Student: The target is RepB, a bacterial plasmid replication protein, or possibly one domain of it. Its sequence is: MRLKMLKELFSAGVLRGATVIPSGNDQSAWKLMVHKLSGESVAVTVAAKPEDKIYIRLNAALMDAHRLGFRDVAVQLPEEFEREDSQRTGPLR

The starting design is a 91-residue minibinder: QELVIEVEQDEDGDVEVRLRLGDLSARVIARKGESSSAVSRAAARAAREMRRKIRAAGASKRLTARLRFGDEEIDEDLFDLLESLVEALAQ

Backbone model:
């Protein structure tokens, strides 16, 4: 769902929360999930396309959640929290 | 298990970031006017301290960081700080 629509839904009071999740194990990329009061969760998409918006930087995902109006944002850490050496394919950013 | 990250900005524009997981805690202060590299290094130290405490108390395989903001406006430098902190925790 586009950010413009999500911002309207936030203002209407029908959104419950937001969660930033990893977009994959091999890259430092993220997705922003938005949770409706209905229990449905939707990903932020690239404009009018059905494609999920992939955030290369975590700060961009957090900024979008904050701009939507969220002040309590969850970030799921990668499962390999203690395996720095196995994930050193370059700097994160 | 949930690592709570609380963000608070004081009247002087200094930002305090507190990390808490049960009884474990760590803290970083980003002073107004500090260079982004100095703030990033302080965030990395706090994240490594928290990781060390988590490991000593019994490793958690999966963590969710819950970021809680006040009602204040947040500038982009704060989001850069939070990014550095979370990514250091993920290492």
């Amino acid at each position: 769902m586009r950010l413009k629509m999500l911002k309207e839904l936030f203002s209407a009071g029908v959104l419950r929360g937001a969660t930033v999740i990893p977009s994959g194990n091999d890259q430092s990329a993220w997705k922003l999930m938005v949770h409706k009061l209905s229990g449905e969760s939707v990903a932020v998409t690239v404009a009018a396309k059905p494609e999920d918006k992939i955030y290369i930087r975590l700060n961009a995902a957090l900024m979008d959640a904050h701009r939507l109006g969220f002040r309590d944002v969850a970030v799921q850490l990668p499962e390999e929290f203690e395996r720095e050496d196995s994930q050193r394919t370059g700097p994160l950013r | 298990q949930e690592l709570v990250i609380e963000v608070e900005q004081d009247e002087d524009g200094d930002v305090e970031v507190r990390l808490r997981l049960g009884d474990l805690s760590a803290r970083v202060i980003a002073r107004k006017g500090e260079s982004s590299s100095a703030v990033s290094r302080a965030a990395a130290r706090a994240a490594r301290e928290m990781r060390r405490k988590i490991r000593a108390a019994g490793a958690s395989k999966r963590l969710t960081a819950r970021l809680r903001f006040g009602d204040e406006e947040i500038d982009e430098d704060l989001f850069d700080l939070l990014e550095s902190l979370v990514e250091a925790l993920a290492q």

Where does it sit on the target?

Tutor: The site combines a target strand, Asp72 to Gln76, its flanking loops, and a helix carrying Leu58, Asn59, Leu62, Met63 and His66. The binder's fourth strand pairs with that strand, while its second helix lies against the target helix. All structures and binding outcomes here are computed predictions, with nothing measured. Each round alters the best design so far, called the template.

Student: Could K61R and E87L cost the binder some of its grip?

Tutor: No, the predicted grip tightens, and this becomes the template. In the binder's second helix, Glu87 only grazes target Trp30 and Leu58, whereas Leu87 rests against target Gln27. Binder loop position 61 stays peripheral, brushing target Phe81 instead of Glu79, and binder Arg55 gains a salt bridge to target Glu80. Either change could be responsible.

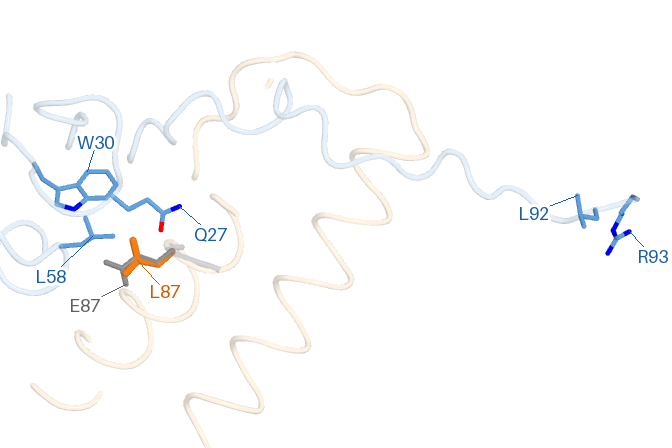
E87L is shown near target Gln27, Trp30 and Leu58, with the old side chain gray, the new one orange and target residues blue. Each close-up shows one of several predicted models, with close polar atoms joined by dashes; the text follows the consensus of the predictions, so the two can differ.

Student: Would you expect E72D to loosen the hold?

Tutor: Yes, the modelled hold loosens, so the template stays. The binder's loop residue Glu72 has no lasting target contact, and the shorter Asp72 only skims target His66. These contacts don't explain the loss.

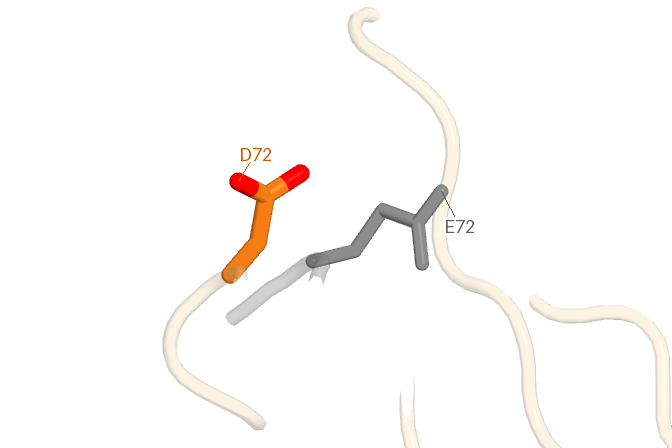
E72D is shown, with no target residue near enough to draw.

Student: How do L63P and I74R affect recognition of the target?

Tutor: Predicted recognition suffers, and neither loop change is kept. Binder Leu63 lies against target Leu77 and shares a backbone hydrogen bond with it. Proline keeps the packing but loses the bond, plausibly because it has no amide hydrogen to donate. Binder Arg74 meets target His66 as isoleucine does, and binder Arg55 loses its salt bridge. The missing backbone bond is a likely cause, though it isn't isolated.

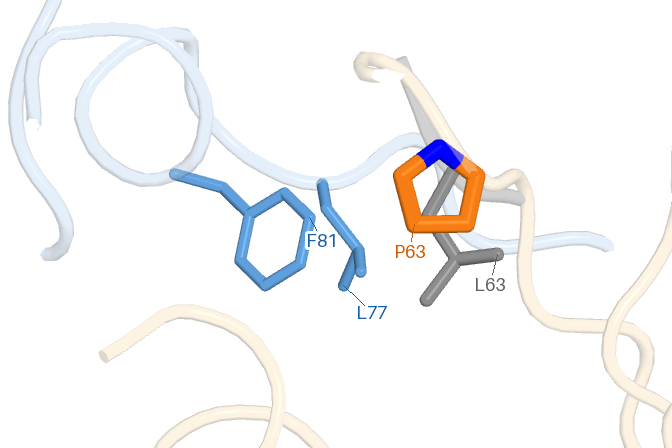
L63P is shown beside target Leu77 and Phe81.

Student: Could A90Y cost some grip?

Tutor: Yes, the computed grip loosens, so alanine stays. Near the end of the binder's second helix, Ala90 nestles against target Gln27 and Leu77. Tyrosine contacts target Pro78 instead, which suggests that its ring is too bulky for alanine's place.

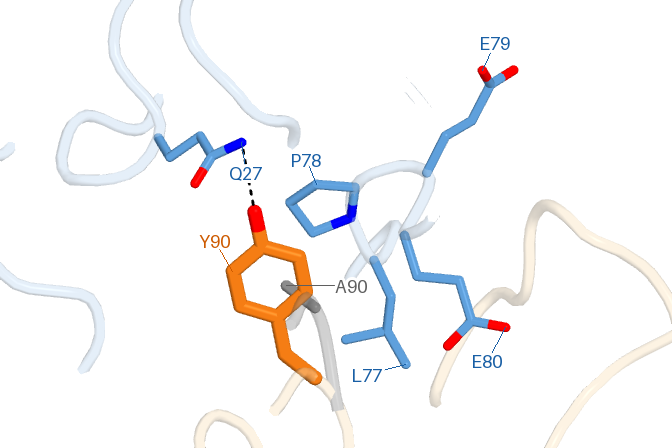
A90Y is shown with target Gln27, Leu77 and Pro78.

Student: Would you expect R62P and L67V to loosen the hold?

Tutor: No, they are predicted to tighten it, and both join the template. The binder's loop gives up Arg62's packing and salt bridge with target Glu79, leaving Pro62 just brushing target Leu77. On the binder strand, Val67 keeps the backbone bond to target Val73 but loses leucine's packing against target Leu62 and Val75. Binder Arg55 also loses its salt bridge, while binder Glu83 gains packing against target Arg57. With so much lost, the contacts don't readily explain the improvement.

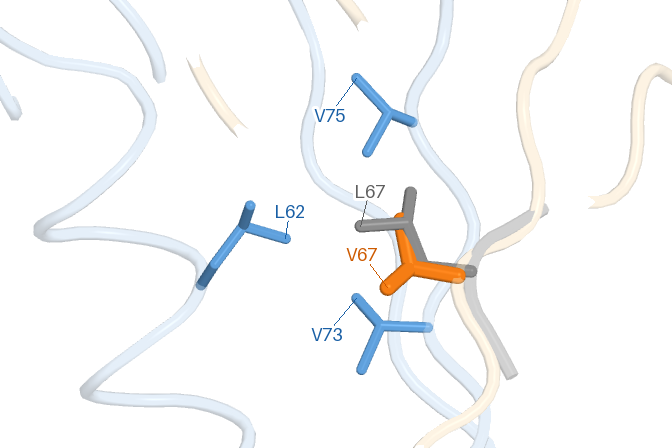
L67V is shown among target Leu62, Val73 and Val75.

Student: Help me understand what V67E and F69Y do to recognition.

Tutor: Predicted recognition suffers badly, and both are dropped. In the template, binder Val67 and the nearby loop residue Phe69 make backbone bonds to target Val73 and Arg71 respectively, and Phe69 lies against target His66 and Arg71. The variant cannot be placed reliably, so its contacts are unknown. A charge facing the target's hydrophobic surface could be costly, but the added hydroxyl may matter too.

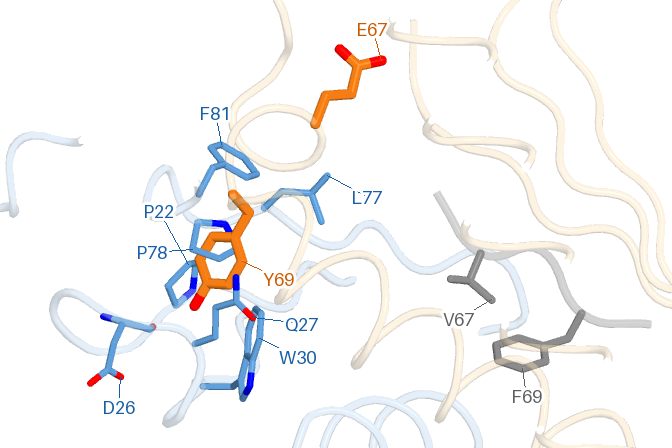
F69Y and V67E are laid onto the earlier design's pose, with target residues including Trp30, Leu77 and Phe81.

Student: Could T64V weaken the grip?

Tutor: No, the predicted grip tightens, and Val64 is carried forward. On the binder strand, Thr64 only skims target Ala74, Val75 and Leu77, while valine settles against Ala74. Replacing a hydroxyl with a methyl keeps the branched shape that strands favor and probably suits this nonpolar neighbour better.

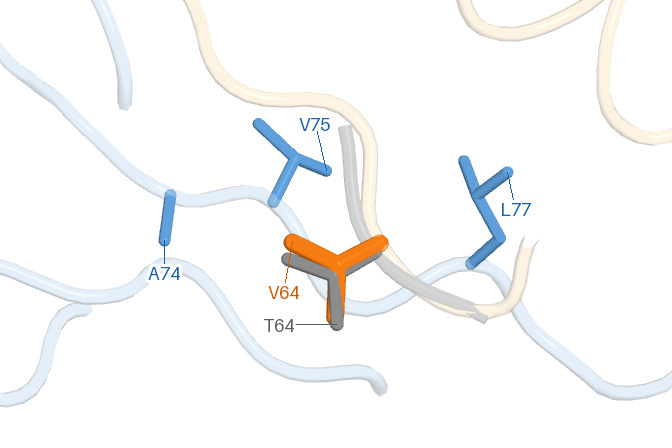
T64V is shown with target Ala74, Val75 and Leu77.

Student: Should R68Q and I74F loosen the hold?

Tutor: No, the modelled hold is about the same, and the template stands. On the binder strand, Gln68 loses arginine's salt bridge to target Asp72, only grazing it and target Arg71. In the binder loop, Phe74 touches target His66 more lightly than isoleucine does. Neither original contact seems essential.

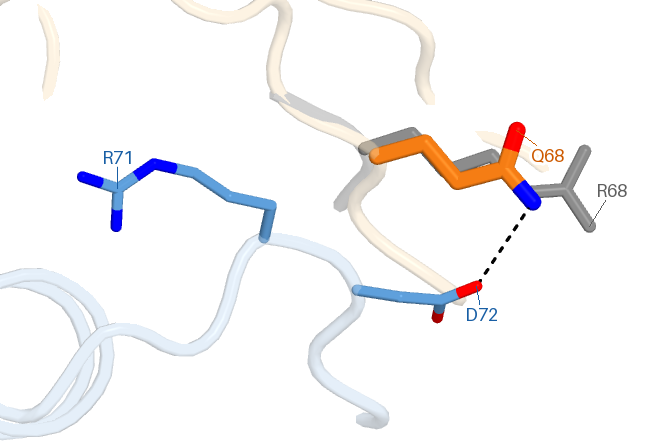
R68Q is shown beside target Arg71 and Asp72.

Student: What is the effect of I74P and V86I on recognition?

Tutor: Predicted recognition improves, and both enter the template. Binder Pro74 preserves the loop's contact with target His66. In the binder helix, Val86 reaches target Leu58, while Ile86 reaches target Val75 as well. The extra carbon may fill space between the target's helix and strand, or proline may steady the loop; this round cannot separate them.

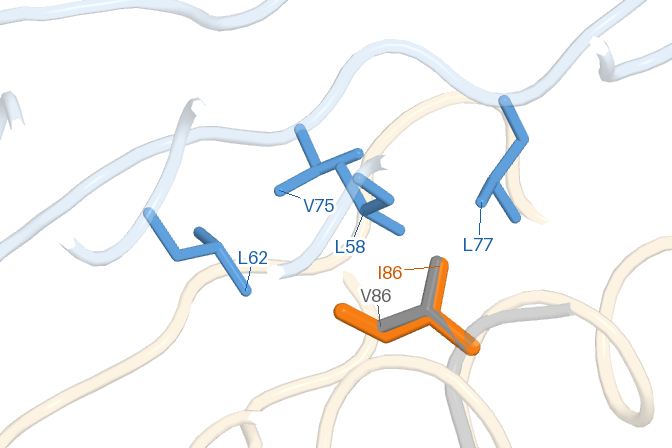
V86I is shown among target Leu58, Leu62, Val75 and Leu77.

Student: Could D80L with the reversal I86V cost some grip?

Tutor: No, the expected grip stays much as before, and the template is unchanged. In the binder helix, Asp80 forms a salt bridge with target Arg57 and a hydrogen bond with target Asn59; leucine merely brushes both. Binder Val86 loses target Val75, while binder Ala65 gains contact with target Leu77. This cautions against crediting Ile86 alone for the previous gain.

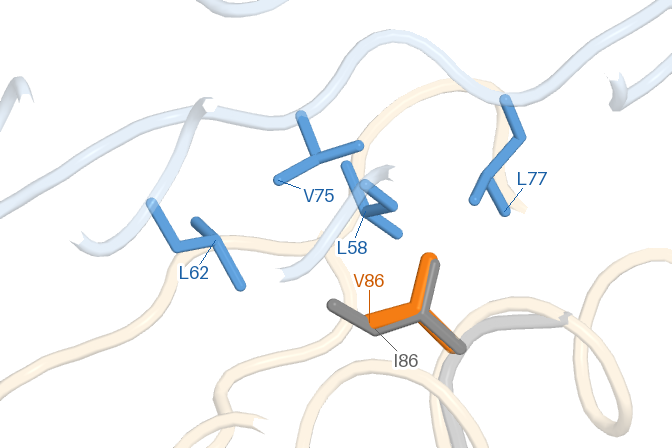
I86V is shown with target Leu58, Leu62, Val75 and Leu77.

Student: Would you expect L63N and E73M to loosen the hold?

Tutor: No, the predicted hold is essentially unchanged, and neither loop change is adopted. Binder Asn63 keeps the backbone bond to target Leu77, and binder position 73 hardly reaches target His66 with either side chain. That fits the idea that position 63 contributes mainly through its backbone.

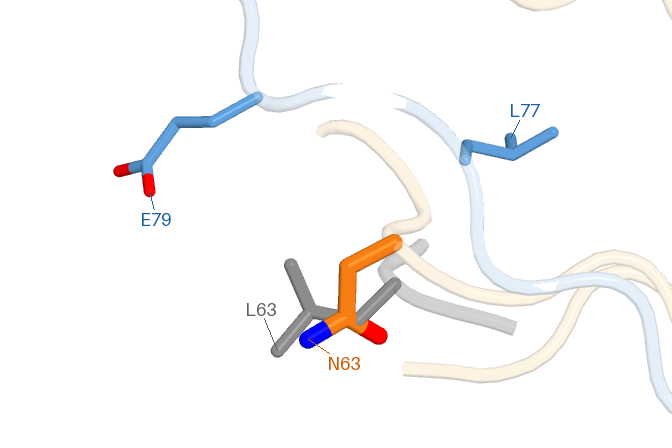
L63N is shown near target Leu77 and Glu79.

Student: How does recognition respond to E76D and F79V?

Tutor: It is predicted to suffer, so the template stays. In the binder helix, Phe79 spans target Asn59, Leu62, Met63 and His66, but valine reaches only Asn59 and Met63. Binder Asp76 loses glutamate's contact with target Met63, and binder Glu83 loses its bond to the target's Asn59 backbone. New backbone bonds from binder Gly70 to target His66 and Arg71, and from binder Asp71 to target Arg71, apparently cannot offset the poorer coverage of the target helix.

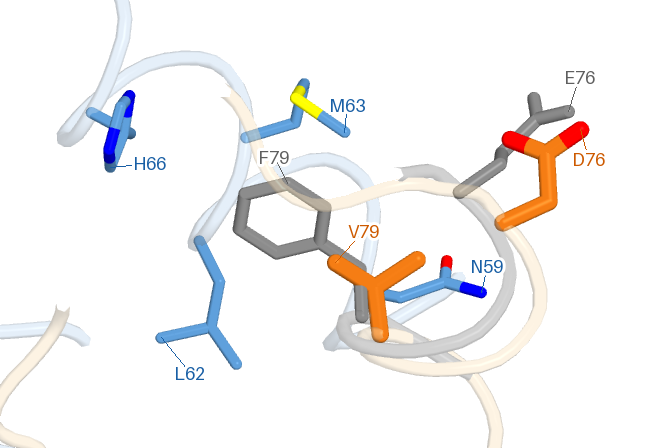
F79V and E76D are shown against target Asn59, Leu62, Met63 and His66.

Student: Could F79Y and D80N cost the binder grip?

Tutor: No, the computed grip is about as before, and neither is kept. Binder Tyr79 still covers target Asn59, Leu62 and Met63, though not His66. Binder Asn80 loses the salt bridge to target Arg57 but retains the hydrogen bond to target Asn59. An aromatic ring at 79 seems to preserve the useful packing, and the charge at 80 again looks dispensable.

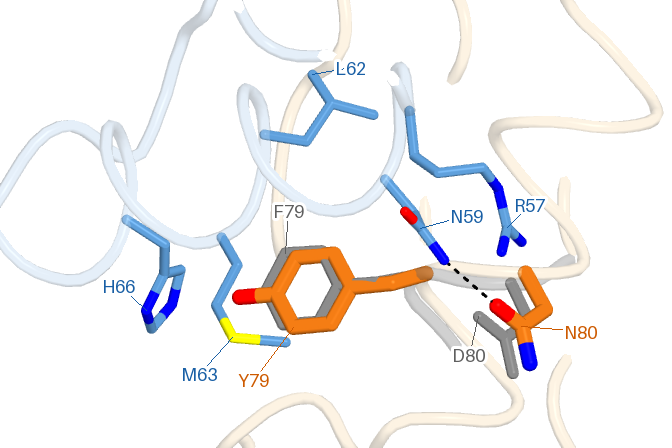
F79Y and D80N are shown with target Arg57, Asn59, Leu62, Met63 and His66.

Student: Would L63A and E83D loosen the hold?

Tutor: No, the modelled hold is much the same, and the template stands. Binder Ala63 keeps the backbone bond to target Leu77. In the binder helix, Glu83 forms a salt bridge with target Arg57 and hydrogen bonds to the backbone of target Leu58 and Asn59. Aspartate retains the bridge and the Asn59 bond. Binder Arg61, Ala65 and Ala90 also gain packing against target Glu80, Leu77 and Pro78 respectively, which could mask a small cost.

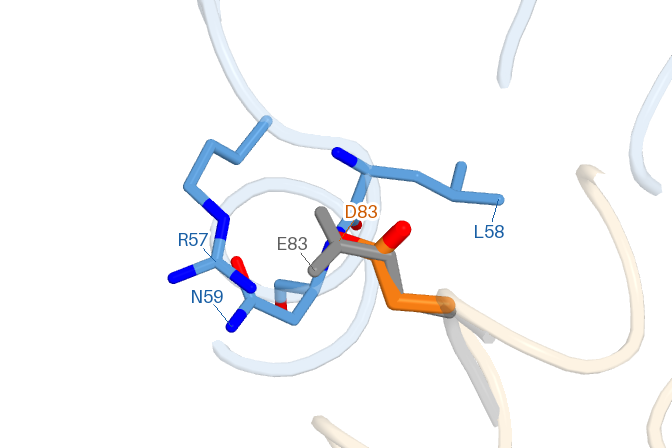
E83D is shown beside target Arg57, Leu58 and Asn59.

Student: I wonder how E83D affects recognition when paired with A90V.

Tutor: Predicted recognition looks essentially the same, so neither is adopted. Here binder Asp83 loses the salt bridge, but bonds to the target's Leu58 backbone and touches target Asn59. Binder Val90 lies against target Leu77 and Phe81, where alanine now makes only glancing contacts, and binder Ala65 also gains target Leu77. Both aspartate variants keep a hydrogen bond to the start of the target helix.

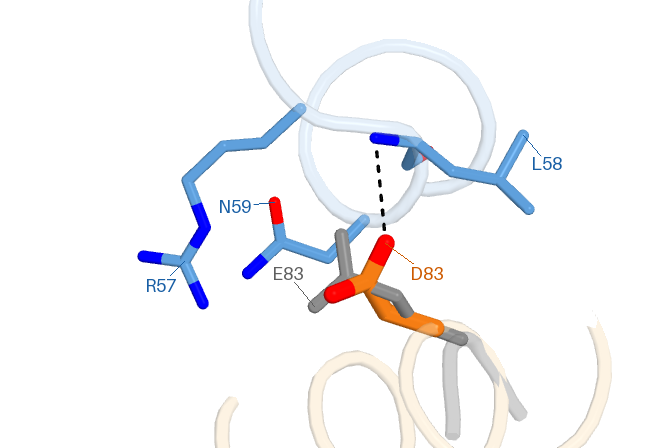
E83D is shown with target Arg57, Leu58 and Asn59.

Student: Could P62F and L87H cost some grip?

Tutor: Yes, the predicted grip loosens greatly, and both are discarded. Binder Phe62 presses against target Leu77, which proline only brushes. Binder His87 leaves target Gln27 for target Phe81, Glu84 and the Glu82 backbone, and binder Ala90 also meets Phe81. Meanwhile binder Arg61 loses a hydrogen bond to the target's Pro78 backbone, and binder Val64 and Ile86 lose target Ala74 and Val75 respectively. The new contacts may come at the expense of the fit along the strand, though neither change can be singled out.

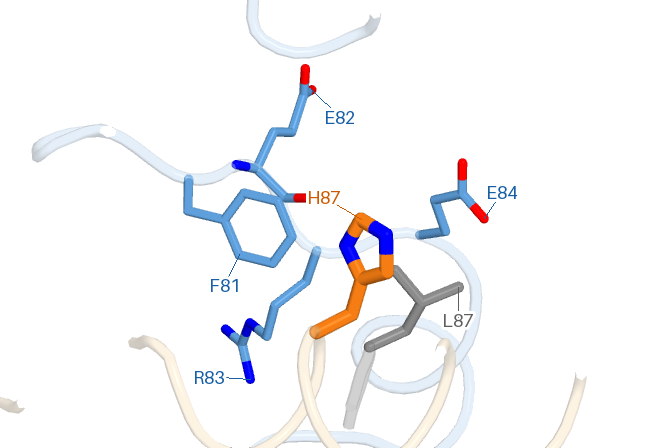
L87H is shown near target Phe81, Glu82, Arg83 and Glu84, with the old binder laid onto the new pose.

Student: Would you expect E83L to loosen the hold?

Tutor: Yes, the modelled hold loosens sharply, so Glu83 stays. Leucine still touches target Leu58 but cannot make the salt bridge or either hydrogen bond. The binder shifts: its Arg61 loses target Pro78 and its Phe79 loses target His66, while its Phe69, Gly70 and Asp71 gain contacts with target Leu62, His66 and Arg71 respectively. A helix's first turn exposes backbone amides that welcome a carboxylate, which probably explains why aspartate is tolerated and leucine is not.

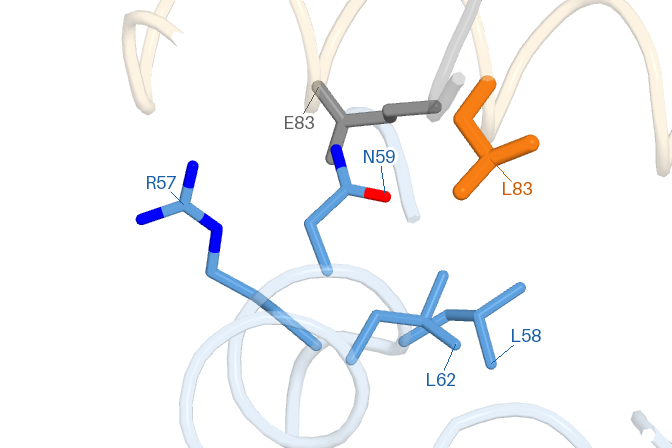
E83L is shown with target Arg57, Leu58, Asn59 and Leu62.

Student: What do R61E and I86M do to recognition?

Tutor: Predicted recognition suffers, and the template stays. Binder Glu61 has no stable contact to replace arginine's bond to target Pro78. Binder Met86 still reaches target Leu58 and Val75, and binder Ala65 and Ala90 gain target Leu77 and Pro78 respectively. The lost bond, or a negative charge near target Glu79 and Glu80, may be responsible, but methionine could contribute.

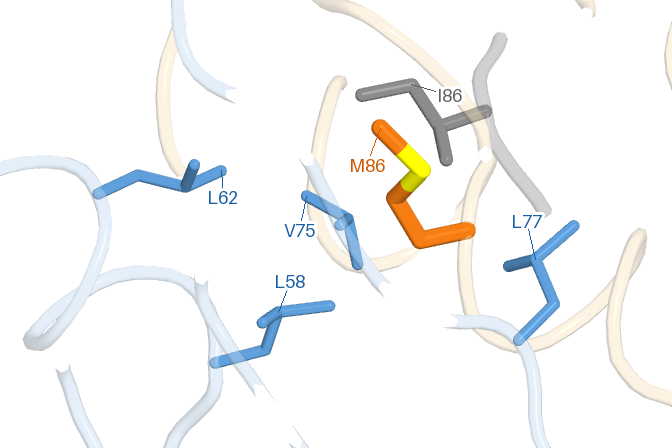
I86M is shown among target Leu58, Leu62, Val75 and Leu77.

Student: Which design is best overall?

Tutor: The template from round nine, carrying K61R, R62P, T64V, L67V, I74P, V86I and E87L. It is predicted to bind far better than the start, with a confidently modelled interface. Its sequence is: QELVIEVEQDEDGDVEVRLRLGDLSARVIARKGESSSAVSRAAARAAREMRRKIRAAGASRPLVARVRFGDEEPDEDLFDLLESLILALAQ

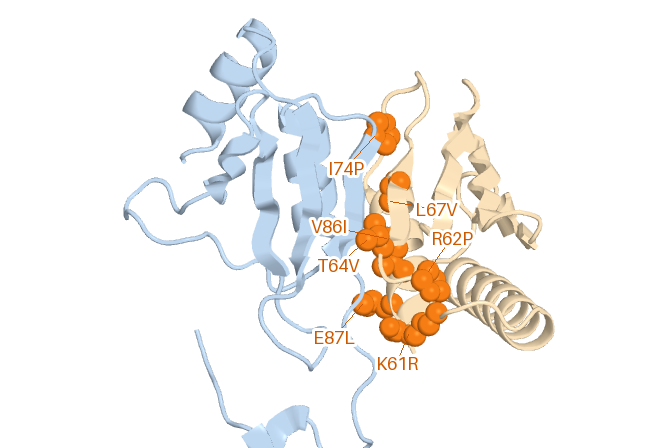
The final complex is shown with the target pale blue, the binder pale orange and side chains that differ from the start as orange spheres.

Student: What does this target want from a binder?

Tutor: The predictions favor backbone pairing from binder positions 63, 65, 67 and 69 to target Leu77, Val75, Val73 and Arg71, with a small hydrophobic valine at 64 against target Ala74. On the binder helix, they favor an acidic residue at 83 to cap the target helix. Paired changes suggest, less firmly, an aromatic ring at 79, isoleucine or valine at 86, leucine at 87 and arginine at loop position 61. The salt bridges from binder positions 68 and 80 appear optional.

The clearest things to avoid in the binder are leucine at 83, tyrosine at 90 and, for unclear reasons, aspartate at 72. Proline at 63, glutamate at 61 or 67, shorter side chains at 76 and 79, and P62F with L87H are also suspect, though each is seen only in combination.